The target is a bacterial Fe-S-containing hydro-lyase.

Target sequence: MKHIELPLTDEKIRDLKMGDEVLLSGSILVGRDQAHKRVCDLIDNNQELPVNINGEVIYYMGPSPAKEGDVIGACGPTTSSRMDAFAPKLMDVGLKGMIGKGPRYGDVLKSIIKNKAIYFYSFGGCGALYAQKVIKSDIVAFEDLGPEAIRRLVIKDFPVIVAIDSWGNNIYNRD

Starting binder sequence: NKEKKERKKRFKKMEKIAKKQLKKAIKKFKKSKNNPDKREDLKEAKKEFEEEIKEFRELIKEQ

This is the structural model for those sequences.
């Protein structure tokens, strides 16, 4: 079990290997389909981003509405491959980590290797557990997207697994 | 067969970790006040978990 304080540094990234169990603490971003599309559109048009992506970890999810007294609603991952068309572009502007479920396709593996990034796995069905690890939740961009708004979370001991390390070892790879 | 054995070992480890995390999630639901919305959330969580475990088992079989 490895305990990692965010942000991810190149040293921390080099030491993370496929199959490692990790507890993440610190600040992460949240975004899914529509938020990723908007970020990519801004990048394509050389426009200022509403949030700095450089050095960040993004969690692919849109939470359920928070119940009274809760910091955030259930926050299980969405299927990561829905972001495969967008992820290389975000990594090219400095994204260092992604949290989601399922395999990755297209140029994502090559982009992870090129950019020395990490893909972390989180489990569907564990959203209530993950919500307990969130200390703070703030919407930071695209509020009009509702559940798909970009959020910043402060997390403590958030459990993930390294599914693709920066060396290109992939938990789904048959090689 | 060595590669198939290693991949099977990885996905069995993933399944074990997932079951451990689900057990913790269930414990948190039991500590919450009795609430119909919490029961429905637990039911949906178990369904998603079962689907994900089935997916890992299919990946093991494909080899």
């Amino acid at each position: 079990m490895k305990h990692i304080e965010l942000p991810l540094t190149d040293e921390k990234i080099r030491d993370l290997k496929m199959g490692d169990e990790v507890l993440l603490s610190g600040s992460i971003l949240v975004g899914r389909d529509q938020a990723h599309k908007r970020v990519c559109d801004l990048i394509d048009n050389n426009q200022e981003l509403p949030v700095n992506i450089n050095g960040e970890v993004i969690y692919y999810m849109g939470p359920s509405p928070a119940k009274e007294g809760d910091v955030i609603g259930a926050c299980g991952p969405t299927t990561s491959s829905r972001m495969d068309a967008f992820a290389p572009k975000l990594m090219d502007v400095g994204l260092k980590g992604m949290i989601g479920k399922g395999p990755r396709y297209g140029d994502v593996l090559k982009s992870i290797i090129k950019n020395k990034a990490i893909y972390f796995y989180s489990f569907g069905g564990c959203g209530a557990l993950y919500a307990q690890k969130v200390i703070k939740s703030d919407i930071v961009a695209f509020e009009d997207l509702g559940p798909e708004a970009i959020r910043r979370l402060v997390i403590k001991d958030f459990p993930v697994i390294v599914a693709i390390d920066s060396w290109g070892n992939n938990i789904y790879n048959r090689d | 067969n060595k590669e198939k054995k290693e991949r099977k070992k990885r996905f069995k480890k993933m399944e074990k970790i997932a079951k451990k995390q689900l057990k913790k999630a269930i414990k948190k639901f039991k500590k919450s006040k009795n609430n119909p919305d919490k029961r429905e959330d637990l039911k949906e969580a178990k369904k998603e978990f079962e689907e994900e475990i089935k997916e890992f088992r299919e990946l093991i079989k494909e080899q």

All structures and shifts in binding described here are computed predictions, not measurements.

The first step makes E48→I and F56→Y in the binder's second helix, and the variant underperforms the starting design in silico. An acid gives way to a branched hydrophobic side chain, and an aromatic ring gains a hydroxyl. Neither design can be placed reliably on the target, so no contact accounts for the drop, and the start remains the current lead.

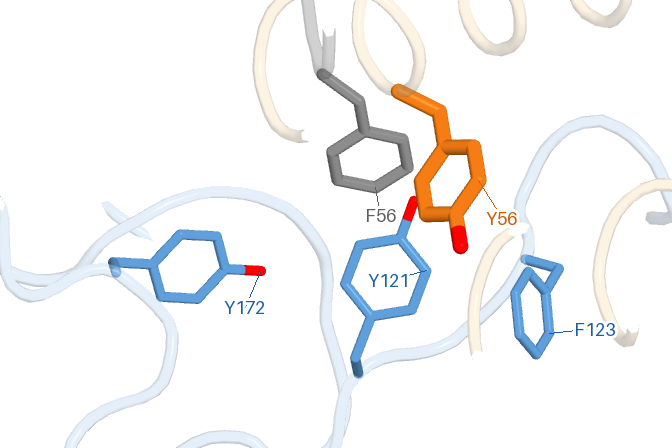
Binder F56→Y with target Y121, F123 and Y172; in the close-ups the old side chain is gray, the new one orange and the target's residues blue. Dashes in these pictures mark polar contacts in a single prediction; a bond that most other predictions lack is treated as absent in the text.

Next come K13→G in the first helix and F49→R in the second, which together also underperform. Glycine tends to loosen a helix, and arginine puts a charge where a hydrophobic ring was. The fold may suffer, but with the binding mode undefined that is only a guess.

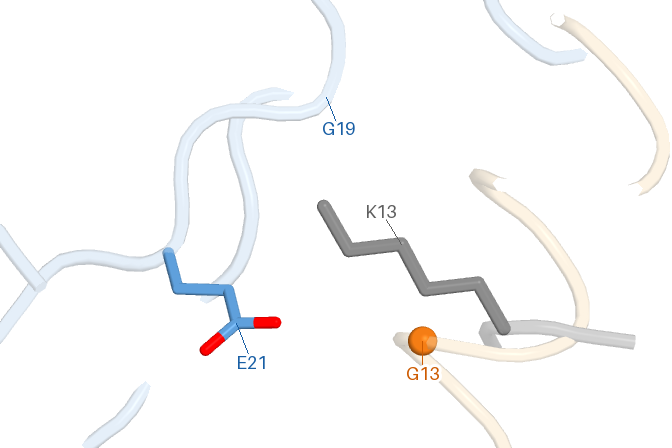
Binder K13→G with target G19 and E21.

With R7→E and K13→R, both in the first helix, the binder again falls behind the current lead in silico. One change reverses a charge, while the other keeps it on a broader guanidinium group. The docking stays too uncertain to assign either a partner.

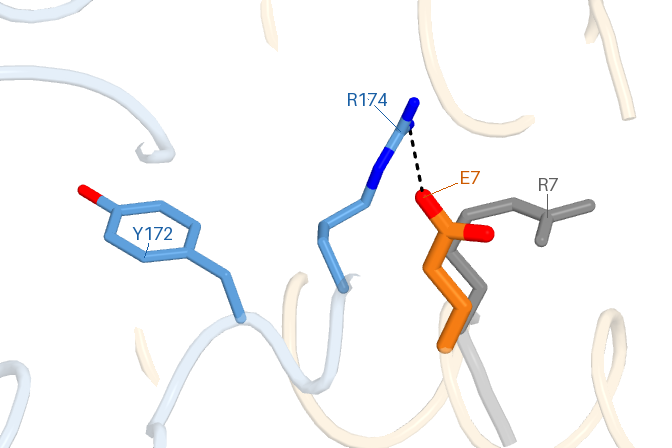
Binder R7→E with target Y172 and R174, the old binder superimposed on the new pose.

Q63→I, tried alone, underperforms as well. It turns the binder's polar C-terminal residue into a hydrophobic one, and there is no dependable sign that the target offers the isoleucine any shelter.

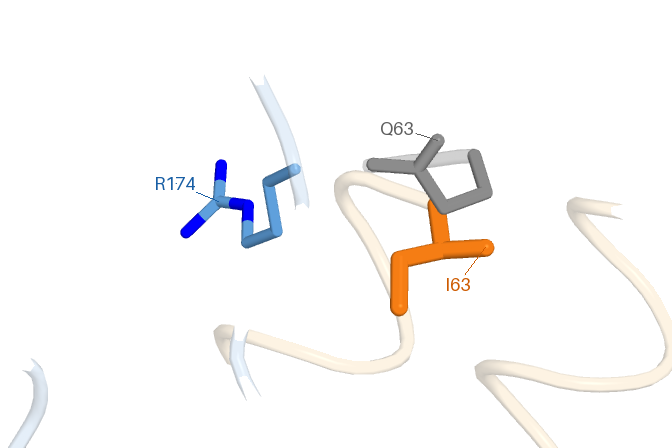
Binder Q63→I with target R174.

The following step is F11→Q, and the prediction is worse than for the current lead. Replacing a ring in the first helix with a polar amide removes hydrophobic surface. Whether the fold or the interface misses it cannot be told from such uncertain complexes.

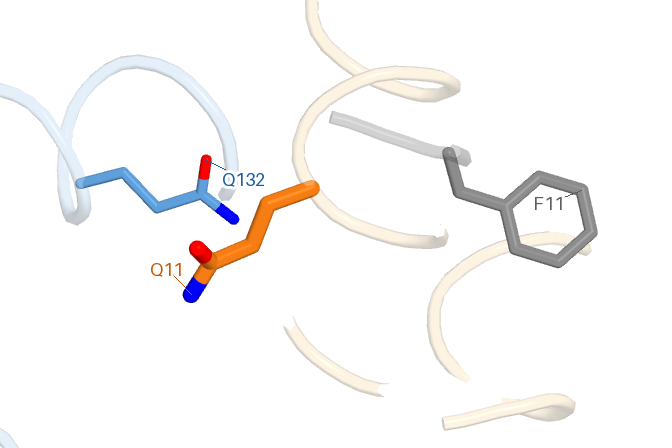
Binder F11→Q with target Q132, the old binder overlaid on the new pose.

E3→K likewise underperforms in silico. It adds positive charge to an N-terminal stretch already rich in lysine and arginine, which is generally unhelpful at the start of a helix. The binder still finds no settled position on the target.

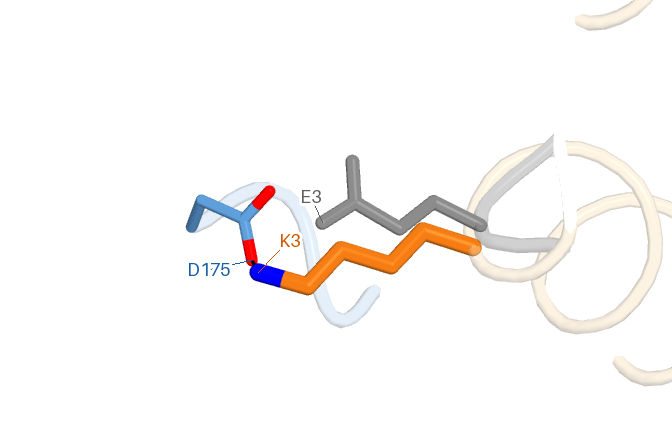
Binder E3→K with target D175, the old binder aligned to the new pose.

Pairing F11→M with I17→H gives another variant that trails the current lead. Methionine is hydrophobic but more flexible than phenylalanine, and histidine is more polar than isoleucine. There are no trustworthy contacts with which to separate their effects.

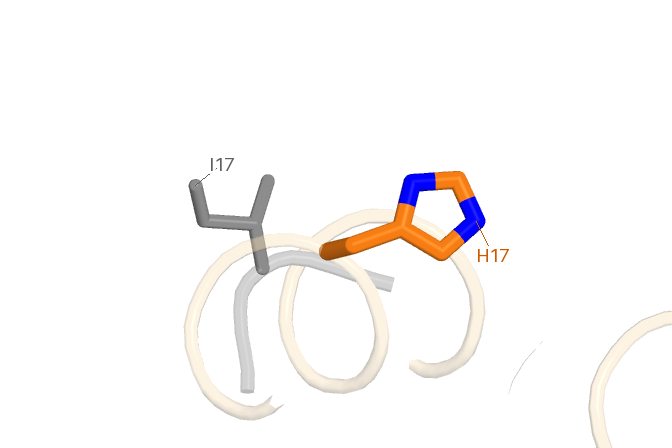
Binder I17→H, the old binder superimposed on the new pose, with no target residue near enough to draw.

A18→W, Q21→F and E52→W go in together, and the result underperforms in silico. This adds a good deal of aromatic bulk across both helices. Large rings can anchor an interface when there is room for them, but these do not produce a well-defined complex.

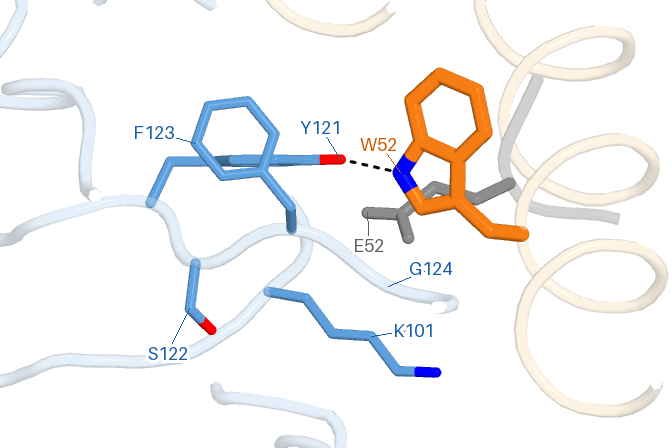
Binder E52→W with target K101, Y121, S122, F123 and G124.

The step combining F11→Y and A45→K also comes out below the current lead. The ring at binder position 11 gains a hydroxyl, and a small residue in the second helix becomes long and charged. The placement remains unresolved, and so does the cause.

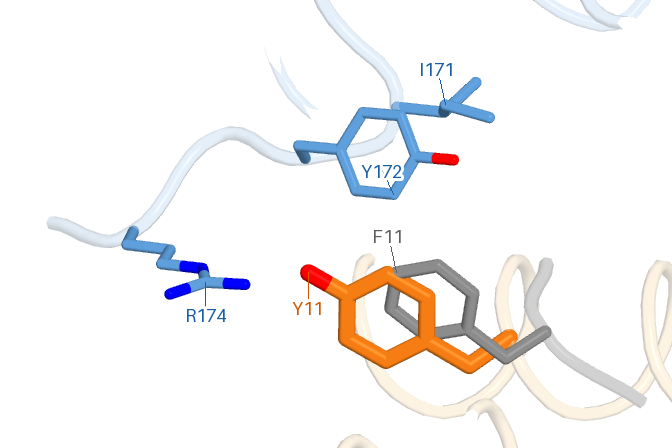
Binder F11→Y with target I171, Y172 and R174.

R7→E returns, now with E62→L near the C-terminus, and the pair underperforms. Both variants carrying this charge reversal have lost ground, but each has a second change and neither docks convincingly, so the blame cannot be fixed on binder position 7. The starting design is still the current lead.

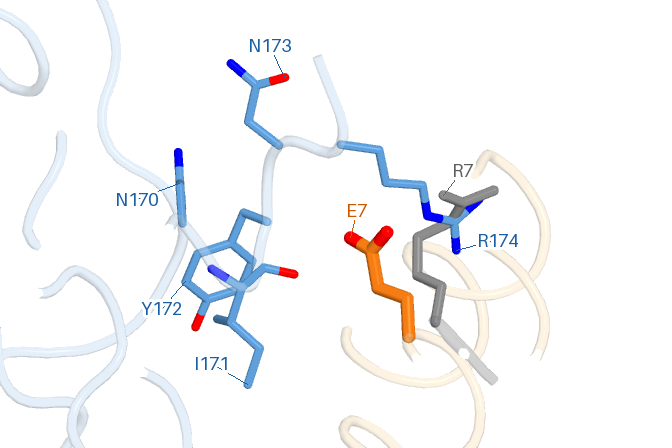
Binder R7→E with target N170, I171, Y172, N173 and R174.

Then comes F29→Y, in the first helix, which outperforms the current lead in silico by a wide margin. For the first time the binder takes up a well-defined position, with Y29 resting against target A128. The chemical difference is only a hydroxyl, which may make the ring more comfortable at a partly exposed site. No hydrogen bond from it to the target appears, though, and the packing alone does not explain so large a gain. Y29 is carried forward.

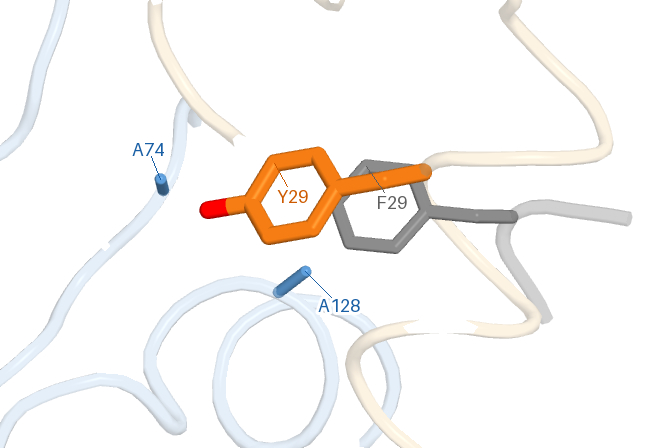
Binder F29→Y with target A74 and A128.

On that background, A18→M with K24→A underperforms. Binder A18 lies against target F123, and the methionine keeps that contact while reaching target C126. At position 24, the lysine had leaned on target L129, whereas the alanine makes no lasting contact. The whole binder also shifts: its F56 picks up target Y172, but its I17 leaves target F123, and its Q21 loses both the packing on target C126 and a hydrogen bond to target Y130. The longer side chain at 18 may wedge the first helix away, or the helix may miss the lysine's support. Neither change is kept.

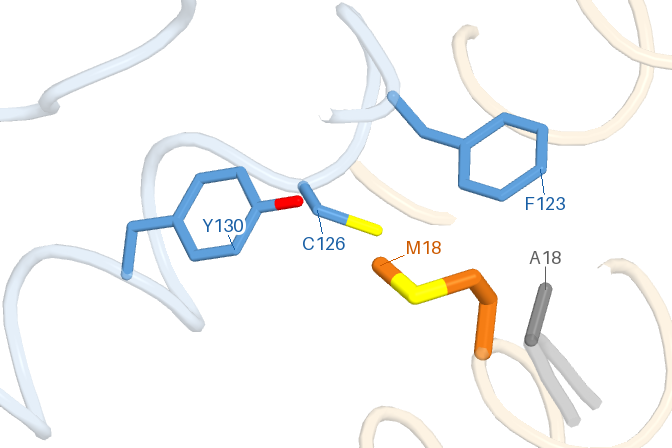
Binder A18→M with target F123, C126 and Y130, the old binder overlaid on the new pose.

The next step, K16→R with L22→Y, strongly outperforms the current lead in silico. The contacts say little about why. Binder position 16 has no persistent partner on the target as either lysine or arginine, and position 22 only grazes target G125 and C126 as either leucine or tyrosine. The benefit could be indirect, perhaps through how the binder's helices are held, and it cannot be assigned to one change. Both become part of the current lead.

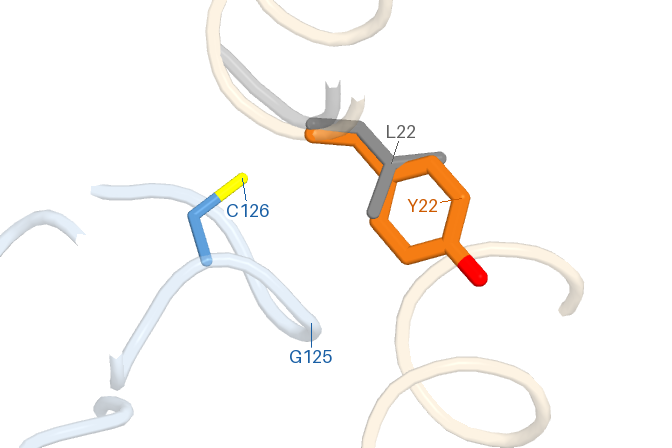
Binder L22→Y with target G125 and C126.

A25→S leaves predicted performance essentially level. Like the alanine, the serine sits against target C126 and L129, and it adds hydrogen bonds to the backbone of target C126, A128 and L129. Elsewhere, binder N35 comes to rest on target K67, while binder K38 loses its salt bridge to target D70. A hydroxyl must give up water to enter an interface, so the new bonds may do little more than repay that cost. The alanine stays.

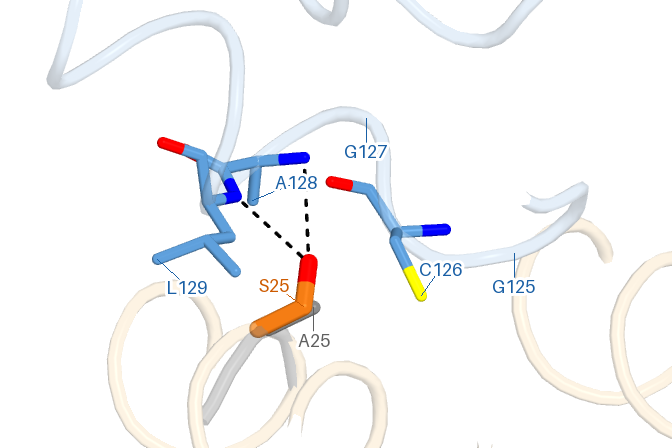
Binder A25→S with target G125, C126, G127, A128 and L129.

When F11→Y is combined with E48→F, the design underperforms badly in silico. Binder F11 had packed against target I171 and Y172; the tyrosine keeps Y172 and hydrogen-bonds to its backbone, but lets go of I171. Binder E48 had lain against target G124 and bonded to the backbone of G125. Phenylalanine touches target G124 and A128, but its side chain cannot hydrogen-bond, so it is plausibly a poor match for the exposed backbone of a glycine-rich loop.

The effects spread further. Binder K13 loses its salt bridge and packing with target E21 and its hydrogen bond to the backbone of target G19, while binder K28 ends up near the like charge of target K133. New packing of binder Y22 on target G125, and of binder Y29 on target L129, evidently does not compensate. Either change could be responsible, and both are dropped.

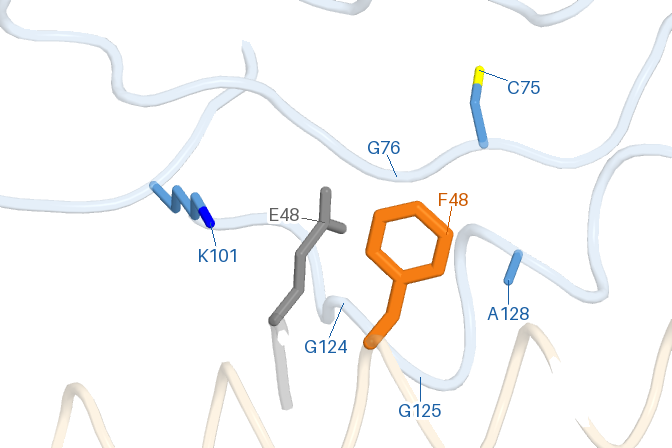
Binder E48→F with target C75, G76, K101, G124, G125 and A128.

K28→I, Y29→I and L59→E, made together, outperform the current lead in silico. Binder K28 only brushed target A128 and Q132, whereas isoleucine settles against A128, L129 and Q132. I29 keeps the tyrosine's contact with target A128, so that contact does not need a ring, and E59 lies against target Y172 as the leucine did. Binder A25 loses touch with target L129, and the salt bridge from binder K38 to target D70 goes. Fuller hydrophobic cover of the target helix by I28 is the most visible explanation, although nothing isolates it. All three changes are carried forward.

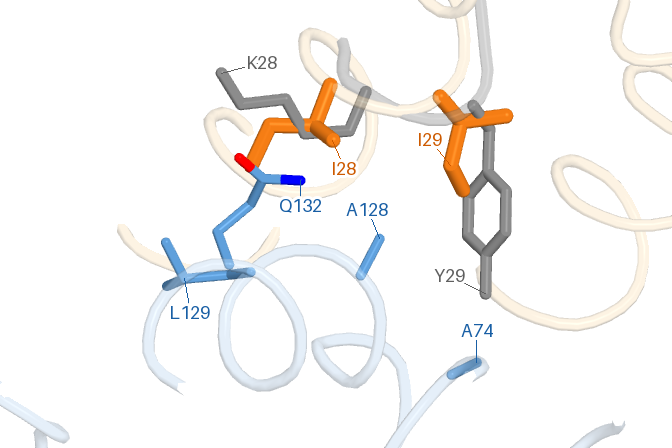
Binder K28→I and Y29→I with target A74, A128, L129 and Q132.

A25→S is then tried with E52→T, and the variant is about on a par with the current lead. The serine again bonds to the backbone of target C126, A128 and L129 while keeping the packing on C126. The shorter threonine preserves the glutamate's contact with target F123 and its bond to the backbone of G124, but gives up both packing and hydrogen bonding with target Y121. Binder E55 now hydrogen-bonds to target Y121 and Y172, which may offset the loss. Neither change is adopted.

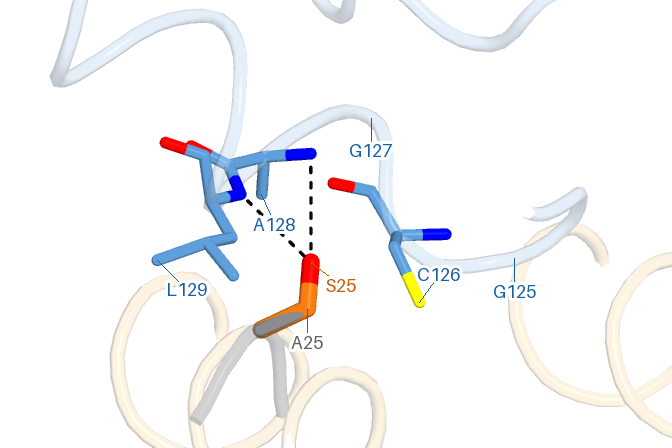
Binder A25→S with the target stretch from G125 to L129.

The best design overall therefore differs from the start by K16→R, L22→Y, K28→I, F29→I (by way of tyrosine) and L59→E. It far outperforms the start in silico, and its interface is modelled with confidence.

Final binder sequence: NKEKKERKKRFKKMERIAKKQYKKAIKIIKKSKNNPDKREDLKEAKKEFEEEIKEFREEIKEQ

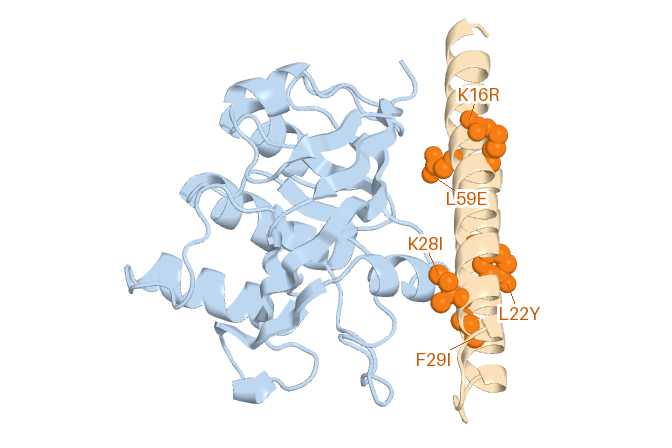
The whole final complex, with the target pale blue, the binder pale orange and the side chains that differ from the start as orange spheres.

What the predictions favor against this target is a pair of helices covering the hydrophobic surface around target Y121, F123, I161, I171 and Y172. Nonpolar side chains at binder F11, M14, I17 and F56 do that job, with small residues at 18, 25 and 45 fitting against target F123, C126 and G125, respectively. The target helix bearing A128 and L129 is met by hydrophobic residues at binder 28 and 29, alongside K24. Much of this is read from the final model, since few positions were tested singly.

Around that core, the favored design supplies matched polar groups. Binder Q21 hydrogen-bonds to target Y130, binder E52 to target Y121 and the G124 backbone, and binder R10 and K13 to the backbone of target loops. Acids face the target's basic residues: binder E48 pairs with target K101, D37 and D41 with target K67, and E62 with target R174. Binder R16 and Y22 are worth keeping together, despite having little direct contact.

The predictions argue against enlarging binder position 18 while trimming 24, and especially against an aromatic at 48 combined with tyrosine at 11. Both variants gain some packing but lose established polar contacts. Nor do they reward hydrogen bonds for their own sake, as serine at 25 bonds to the target backbone in two settings without a predicted gain over alanine.